Swapping residues in a nanobody against a DUF305 domain-containing protein

The target is a DUF305 domain-containing protein from Burkholderiales: MPPAMMSKDSQNMKMDQHSTAMHKSMMSGMDDMKKLPMSGDVDRDFAVMMRAHHQQGVNMAETQLLHGKSAEMKAMAKNIIKAQKKEIAKFDQWLAKQSTR

The starting nanobody, numbered sequentially along its chain, is: QVQLVESGGGLVQAGGSLRLSCAASGSISNDYVVGWYRQAPGKQRELVAAILSGGSLIYADSVKGRFTISRDNAKNTVYLQMNSLKPGDTAVYYCNLIRVSADDVLEYWGQGTQVTVSS

Co-folded model of the target and the binder:
């Protein structure tokens, strides 16, 4: 809910709907991370949690590509997507090897 | 090279429904960000709905609860189900795909399909 102490006119101050969408995506991703089961193995838990963190970063960067106005920020978003998807794949490969144990 | 062809537009009365389709000429995977944009005469193009590469959905506030984006990778097709249409939904609707690779981010656009909602 918008802050209750602010007037409705103050709550109509322009907040870019794309910035709001990016914030919602981040909050949803953090909620998903809170639901991740802990195995008790620090290596497995790191891989699972960091993978989830990177997926959140990819979601935010993709939102920037969809809505962003700055060429510089779009370029940074592209680089973030490339790097974090590569690391996600490495976490997935490592985790897949653990499932055969 | 991916080519995109939109279909399913047309004239419809307010309150009606349309389903837009976007057929891709090649295989699309979950690595693609898929989206629908619209542009009314004299206005800037705006994002209507998207599916991010991780599966998360985005909708413009003006269409939430009325429009549903989906994809069928087996048919290489993206859909936009549009219900409870309003005159303000009148626009050319464009399908968009973005693919992120190690060396590039590629963006593909369809030619657009006209949606006209009469009051």
């Amino acid at each position: 809910m918008p802050p209750a102490m602010m007037s409705k006119d103050s709550q109509n101050m322009k907040m870019d709907q794309h910035s709001t969408a990016m914030h919602k995506s981040m909050m949803s991703g953090m909620d998903d991370m809170k639901k991740l089961p802990m195995s008790g193995d620090v290596d497995r838990d790191f891989a699972v949690m960091m993978r989830a963190h990177h997926q959140q970063g990819v979601n935010m960067a993709e939102t920037q590509l969809l809505h962003g106005k700055s060429a510089e920020m779009k370029a940074m978003a592209k680089n973030i997507i490339k790097a974090q998807k590569k690391e996600i794949a490495k976490f997935d490969q490592w985790l897949a090897k653990q499932s055969t144990r | 090279q991916v080519q995109l062809v939109e279909s399913g537009g047309g004239l419809v009365q307010a309150g009606g429904s349309l389903r837009l389709s976007c057929a891709a000429s090649g295989s699309i995977s979950n690595d693609y960000v898929v989206g629908w944009y619209r542009q009314a005469p004299g206005k800037q193009r705006e994002l209507v709905a998207a599916i991010l590469s991780g599966g998360s959905l985005i909708y413009a506030d003006s269409v939430k609860g009325r429009f549903t984006i989906s994809r069928d990778n087996a048919k290489n097709t993206v859909y936009l189900q549009m219900n409870s249409l309003k005159p303000g939904d009148t626009a050319v609707y464009y399908c968009n795909l973005i693919r992120v690779s190690a060396d590039d981010v590629l963006e593909y656009w369809g030619q657009g399909t006209q949606v006209t909602v009469s009051s």

All structures and binding effects described here are computed, not measured.

Round 1. Our model estimates that V33->S in CDR1, together with L52->F and S53->G in CDR2, greatly diminishes binding. In the starting nanobody, V33 rests against target E62 and L66, L52 lies on target N59, and S53 hydrogen-bonds to target E62 and K85. The variant has no reliable placement on the target. Lost packing, added bulk or the missing S53 hydroxyl could each be responsible, and the swaps are dropped.

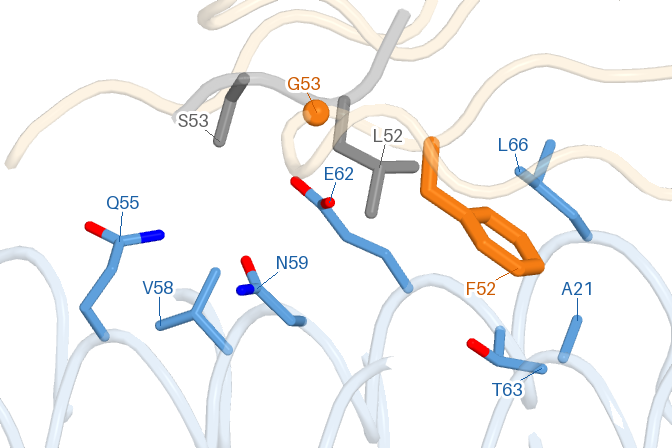
L52->F and S53->G near target N59, E62 and L66, with old side chains gray, new ones orange and target residues blue. These views use one predicted model apiece and draw its polar contacts as dashes; the text counts only contacts that most of the models share.

Round 2. L52->F alone probably impairs binding severely, according to the prediction. Leucine's contact with target N59 gives way to a complex that cannot be modelled with confidence. This swap is thus enough to cause a setback like that of round 1, perhaps because a rigid ring fits poorly in leucine's place. L52 stays.

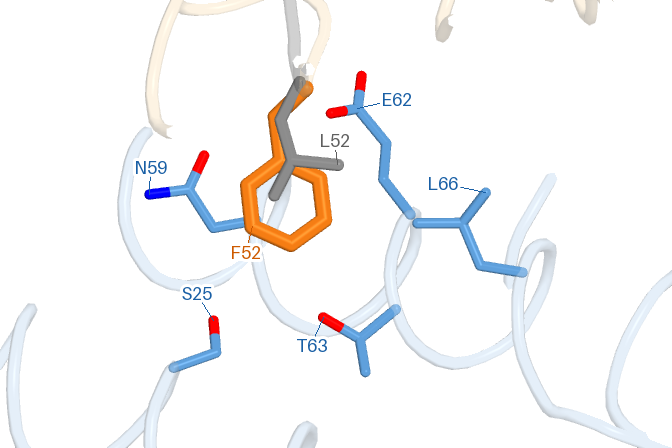
L52->F beside target N59, E62, T63 and L66.

Round 3. With D31->N in CDR1 and V100->W in CDR3, the modelled grip on the target loosens sharply. D31 only grazes target K85, while V100 nestles against target I81 and K82. No dependable pose emerges. Tryptophan may crowd that helix, but asparagine also removes a negative charge near a lysine, so the cause stays open. Neither swap is kept.

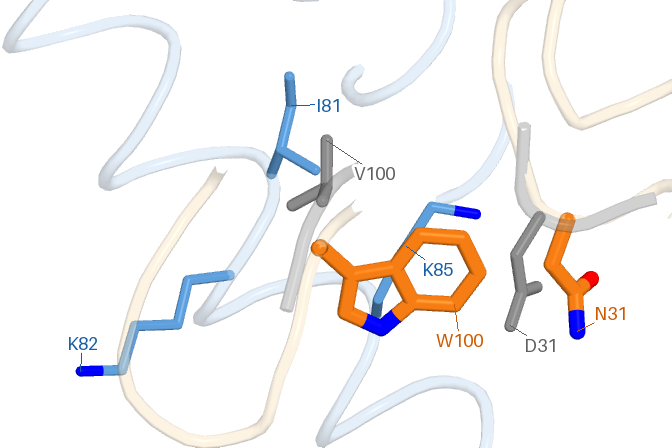
V100->W and D31->N with target I81, K82 and K85.

Round 4. We estimate that L52->I and S53->A in CDR2, plus S101->V in CDR3, weaken predicted binding by a wide margin. Isoleucine shifts the branch point of the side chain touching target N59, and alanine lacks the hydroxyl that bonds to target E62 and K85. S101 merely brushes target K82. The variant's position is too uncertain to show which change matters, and the starting design stands.

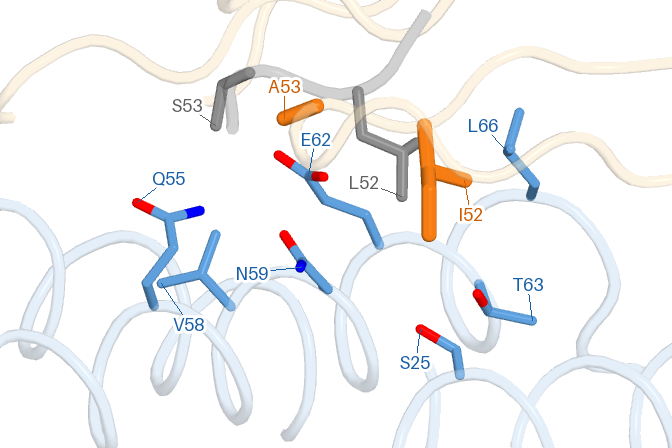
L52->I and S53->A among target N59, E62, T63 and L66.

Round 5. D31->V with S101->V is expected to impair binding heavily. Both binder positions sit at the fringe of the interface, D31 by target K85 and S101 by target K82, and such light contacts do not explain why no convincing pose is found. Hydrophobic side chains may be poor neighbors for these lysines. Both swaps are discarded.

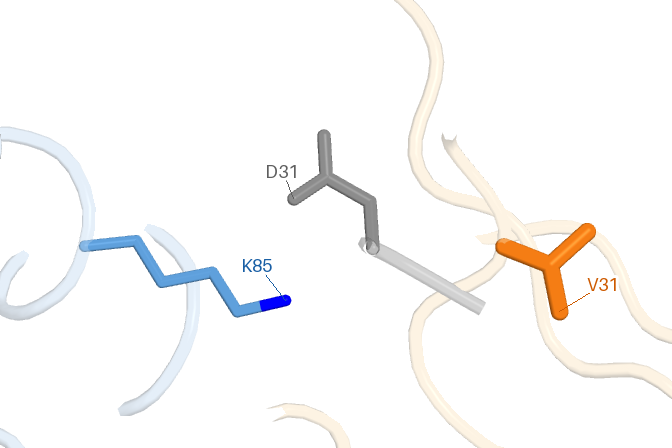
D31->V near target K85, with the variant laid onto the earlier design's pose.

Round 6. The grip of the variant with G54->D in CDR2 and V100->T in CDR3 is predicted to tighten. Glycine hardly reaches target Q55 and N59, whereas aspartate leans on Q55 and hydrogen-bonds to N59. Threonine, shaped like valine but carrying a hydroxyl, keeps the packing on target I81, gives up that on K82, and hydrogen-bonds to E62 and K85; its backbone bonds to K85 too. Nearby, binder A102 settles on target K85 and K86, and binder V105 on I81. Both swaps plausibly supply partners for polar target groups, and together they give the best design so far.

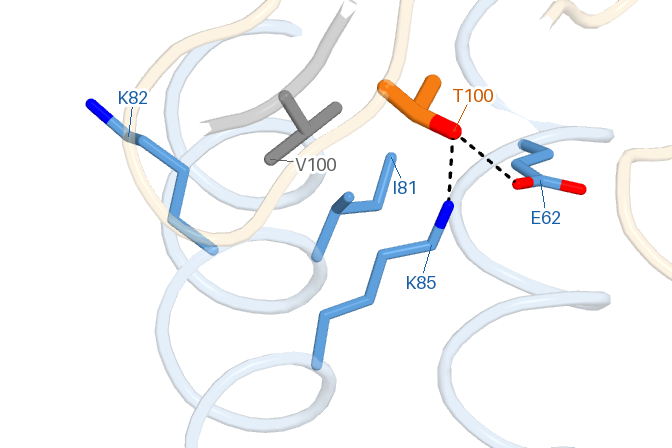
V100->T with target E62, I81, K82 and K85.

Round 7. Our model estimates that S53->Y greatly diminishes binding relative to the round 6 design. There, this CDR2 serine holds target E62 through both backbone and side chain. With tyrosine, no trustworthy pose remains. Tyrosine also has a hydroxyl, but at the end of a large ring, which suggests that size and reach matter here. S53 stays.

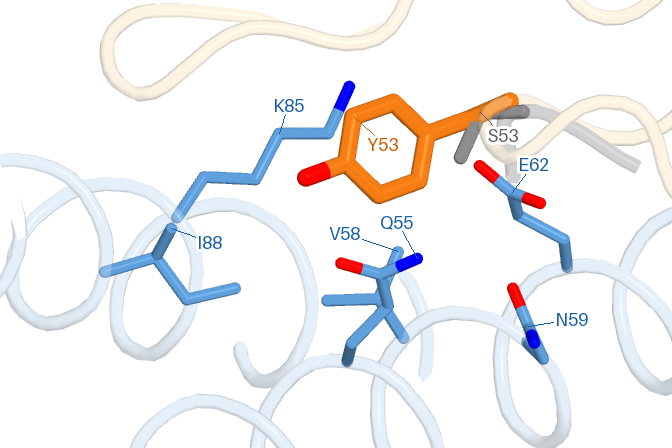
S53->Y near target V58, N59, E62 and K85.

Round 8. S101->T probably makes no real difference to computed binding. Serine and threonine alike just skim target I81, K82 and K85 from CDR3, so the extra methyl group seems to find little to do. The round 6 design remains the best so far.

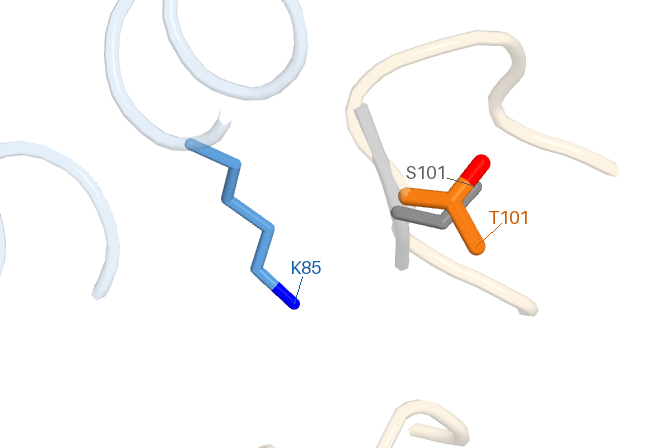
S101->T next to target K85.

Round 9. With T100->D, D104->W and V105->E, all in CDR3, the predicted grip loosens drastically. T100 bonds to target E62 and K85, D104 lightly touches target K82, and V105 packs against target K78 and I81. The variant cannot be placed confidently. Aspartate at 100 could be repelled by E62, and glutamate at 105 is a poor partner for nonpolar I81, though no swap is tested separately. None is kept.

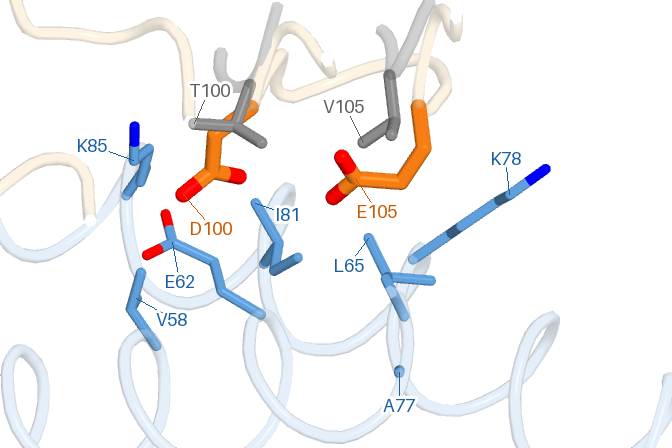
T100->D and V105->E near target E62, K78, I81 and K85, with the variant laid onto the earlier design's pose.

Round 10. Our model estimates that S53->R, S101->W and D104->E together cut binding steeply. S53 bonds to target E62, while the two CDR3 positions make only glancing contact around target K82. Arginine might seem a natural match for E62, yet no credible pose results. Excess size at 53 would fit round 7, although the other swaps could contribute. The set is dropped.

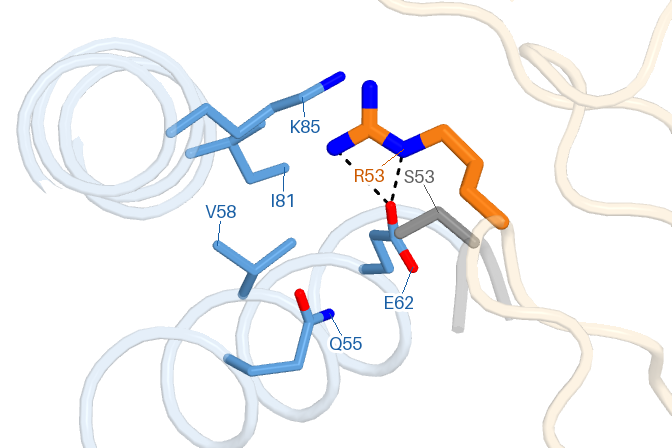
S53->R among target V58, E62, I81 and K85.

Round 11. S29->G and V34->A in CDR1, combined with S101->T, probably improve binding, the calculation suggests. Neither CDR1 position touches the target consistently before or after, and T101 stays peripheral, but binder S53 regains a hydrogen bond to target K85. Since S101->T alone was neutral, the smaller CDR1 residues may help indirectly by letting the loops settle differently. All three swaps enter the best design so far.

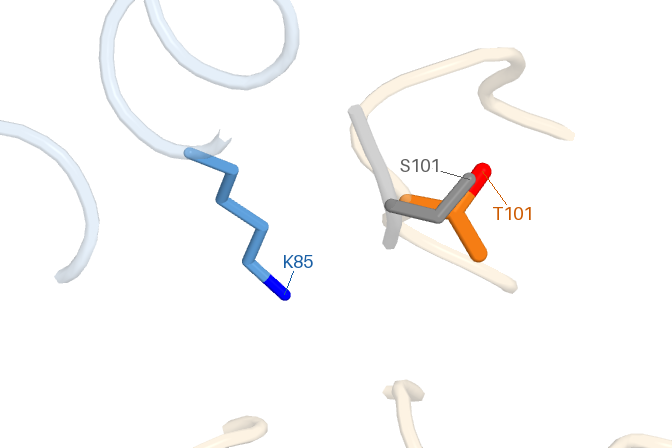
S101->T beside target K85.

Round 12. The grip of the L52->V variant loosens in the model, compared with the round 11 design. The shorter CDR2 side chain leaves target N59 and only brushes E62 and L66, while neighboring binder S53 loses its bond to target K85. Valine seems too short here, just as phenylalanine seemed too bulky. Leucine is retained.

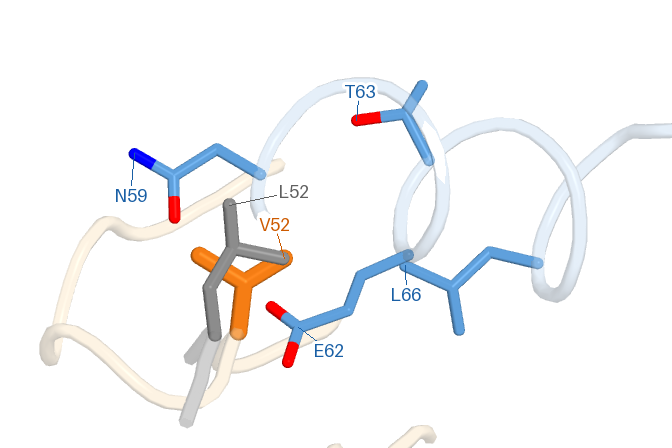
L52->V with target N59, E62, T63 and L66.

Round 13. Our model estimates that A102->Q with V105->N, both in CDR3, diminishes binding. Glutamine lies against target K85 and K86 as alanine does, adding no new partner. Asparagine keeps valine's contact with target K78 but loses I81. Giving up that hydrophobic contact is a plausible cause, though it is not isolated, and both swaps are left behind.

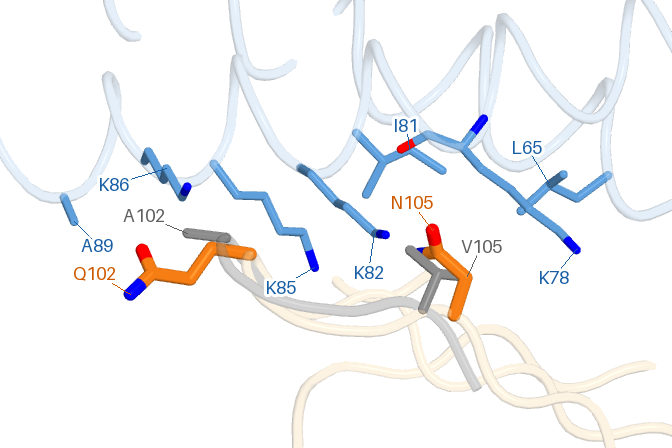
A102->Q and V105->N along target K78, I81, K85 and K86.

Round 14. I58->Q in CDR2 is expected to improve binding. Isoleucine makes only faint contact with target T63 and L66, whereas glutamine hydrogen-bonds to T63 and H67. Its amide can both donate and accept hydrogen bonds, which likely suits this polar pair. This lone swap earns the credit and joins the best design so far.

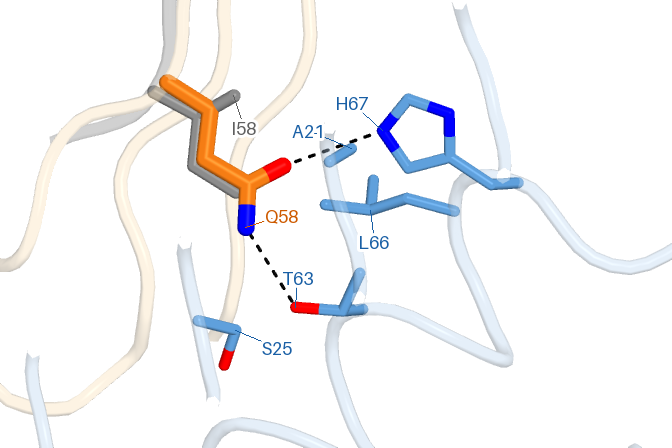
I58->Q facing target T63, L66 and H67.

Round 15. For the L52->H variant, the computed grip loosens relative to the round 14 design. Histidine keeps leucine's contact with target N59, adds packing on E62 and T63, and hydrogen-bonds to E62. Elsewhere, however, binder A50 leaves target L66, binder V105 leaves target I81, and the salt bridge from binder D61 to target K24 breaks. The ring may shift the whole nanobody, so that local gains cost more than they bring. L52 stays.

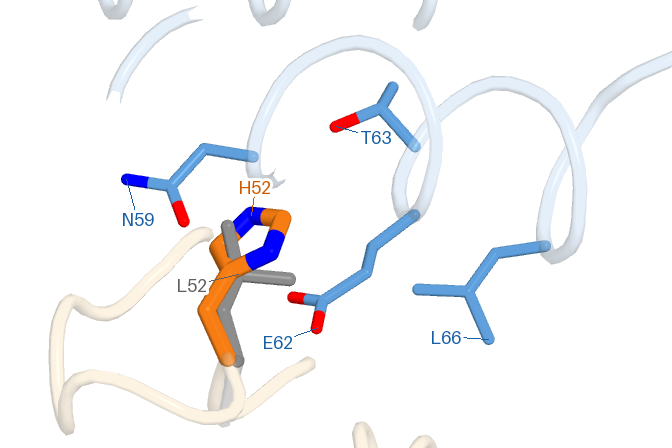
L52->H among target N59, E62, T63 and L66.

Round 16. Our model estimates that D54->S in CDR2, with I98->A and D103->W in CDR3, reduces binding. Serine preserves the hydrogen bond to target N59, and tryptophan, like aspartate, scarcely meets target K82. Alanine no longer reaches target L65, which isoleucine covers. That loss is the most visible suspect, although two negative charges also disappear. The swaps are not adopted.

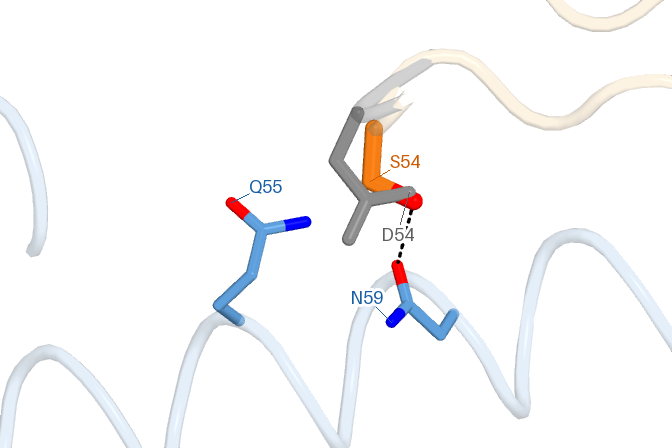
D54->S near target Q55 and N59.

Round 17. S53->T and Q58->H in CDR2, with D103->E in CDR3, probably impair modelled binding. Threonine keeps the bonds to target E62 but not K85. Histidine still bonds to target H67, yet only rests against T63, and position 103 remains marginal beside target K82. Binder L52 gains packing on target E62 and L66, while binder T100 loses its packing on E62. Binder D61 trades its salt bridge with target K24 for a backbone bond to Q17. The lost polar links may outweigh the gains, and the swaps are set aside.

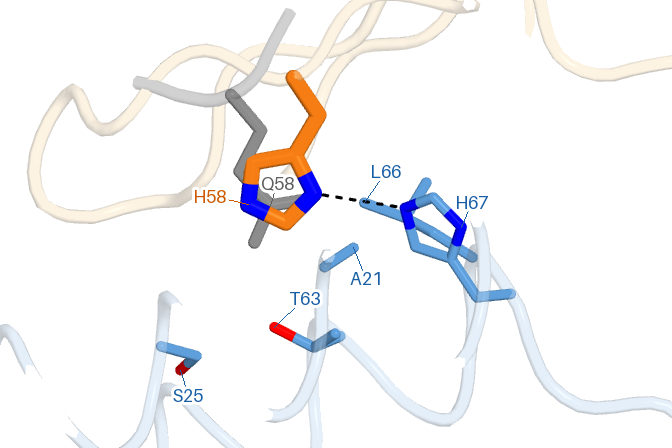
Q58->H beside target T63, L66 and H67.

The best design overall comes from round 14 and carries S29->G, V34->A, G54->D, I58->Q, V100->T and S101->T. It is predicted to bind far better than the start, with moderate confidence in the modelled interface.

Its sequence is: QVQLVESGGGLVQAGGSLRLSCAASGSIGNDYVAGWYRQAPGKQRELVAAILSDGSLQYADSVKGRFTISRDNAKNTVYLQMNSLKPGDTAVYYCNLIRTTADDVLEYWGQGTQVTVSS

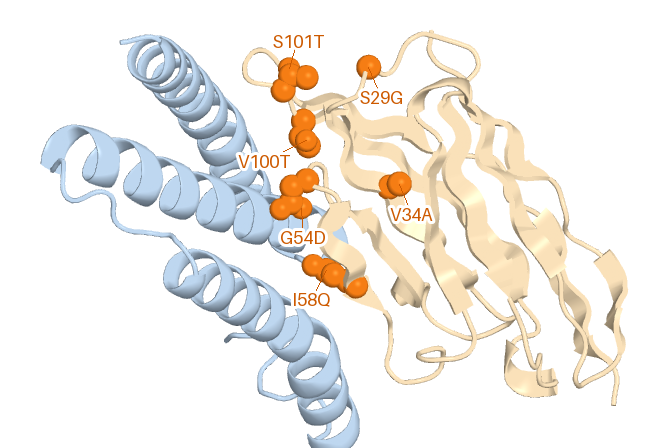
The final complex, with the target pale blue, the binder pale orange and side chains that differ from the start as orange spheres.

On this helical surface, the predictions favor compact polar side chains around target E62 and K85: serine at binder position 53 and threonine at 100, with D31 forming a salt bridge to K85. They also favor glutamine at binder 58 for target T63 and H67, and a hydrogen-bonding residue at 54 for target N59.

Nonpolar packing carries much of the rest. Binder V33, L47 and A50 gather on target L66, whose backbone bonds to binder Y37. Binder I98 covers target L65, V105 covers K78 and I81, and A102 lies on K85 and K86. At binder 52, leucine is favored over both a shorter side chain and rings.

The predictions argue against bulk at binder 53 and, less firmly because those swaps came in groups, against a large or acidic residue at 100, a smaller one at 98 or a polar one at 105. They favor new hydrogen bonds that leave the surrounding packing intact.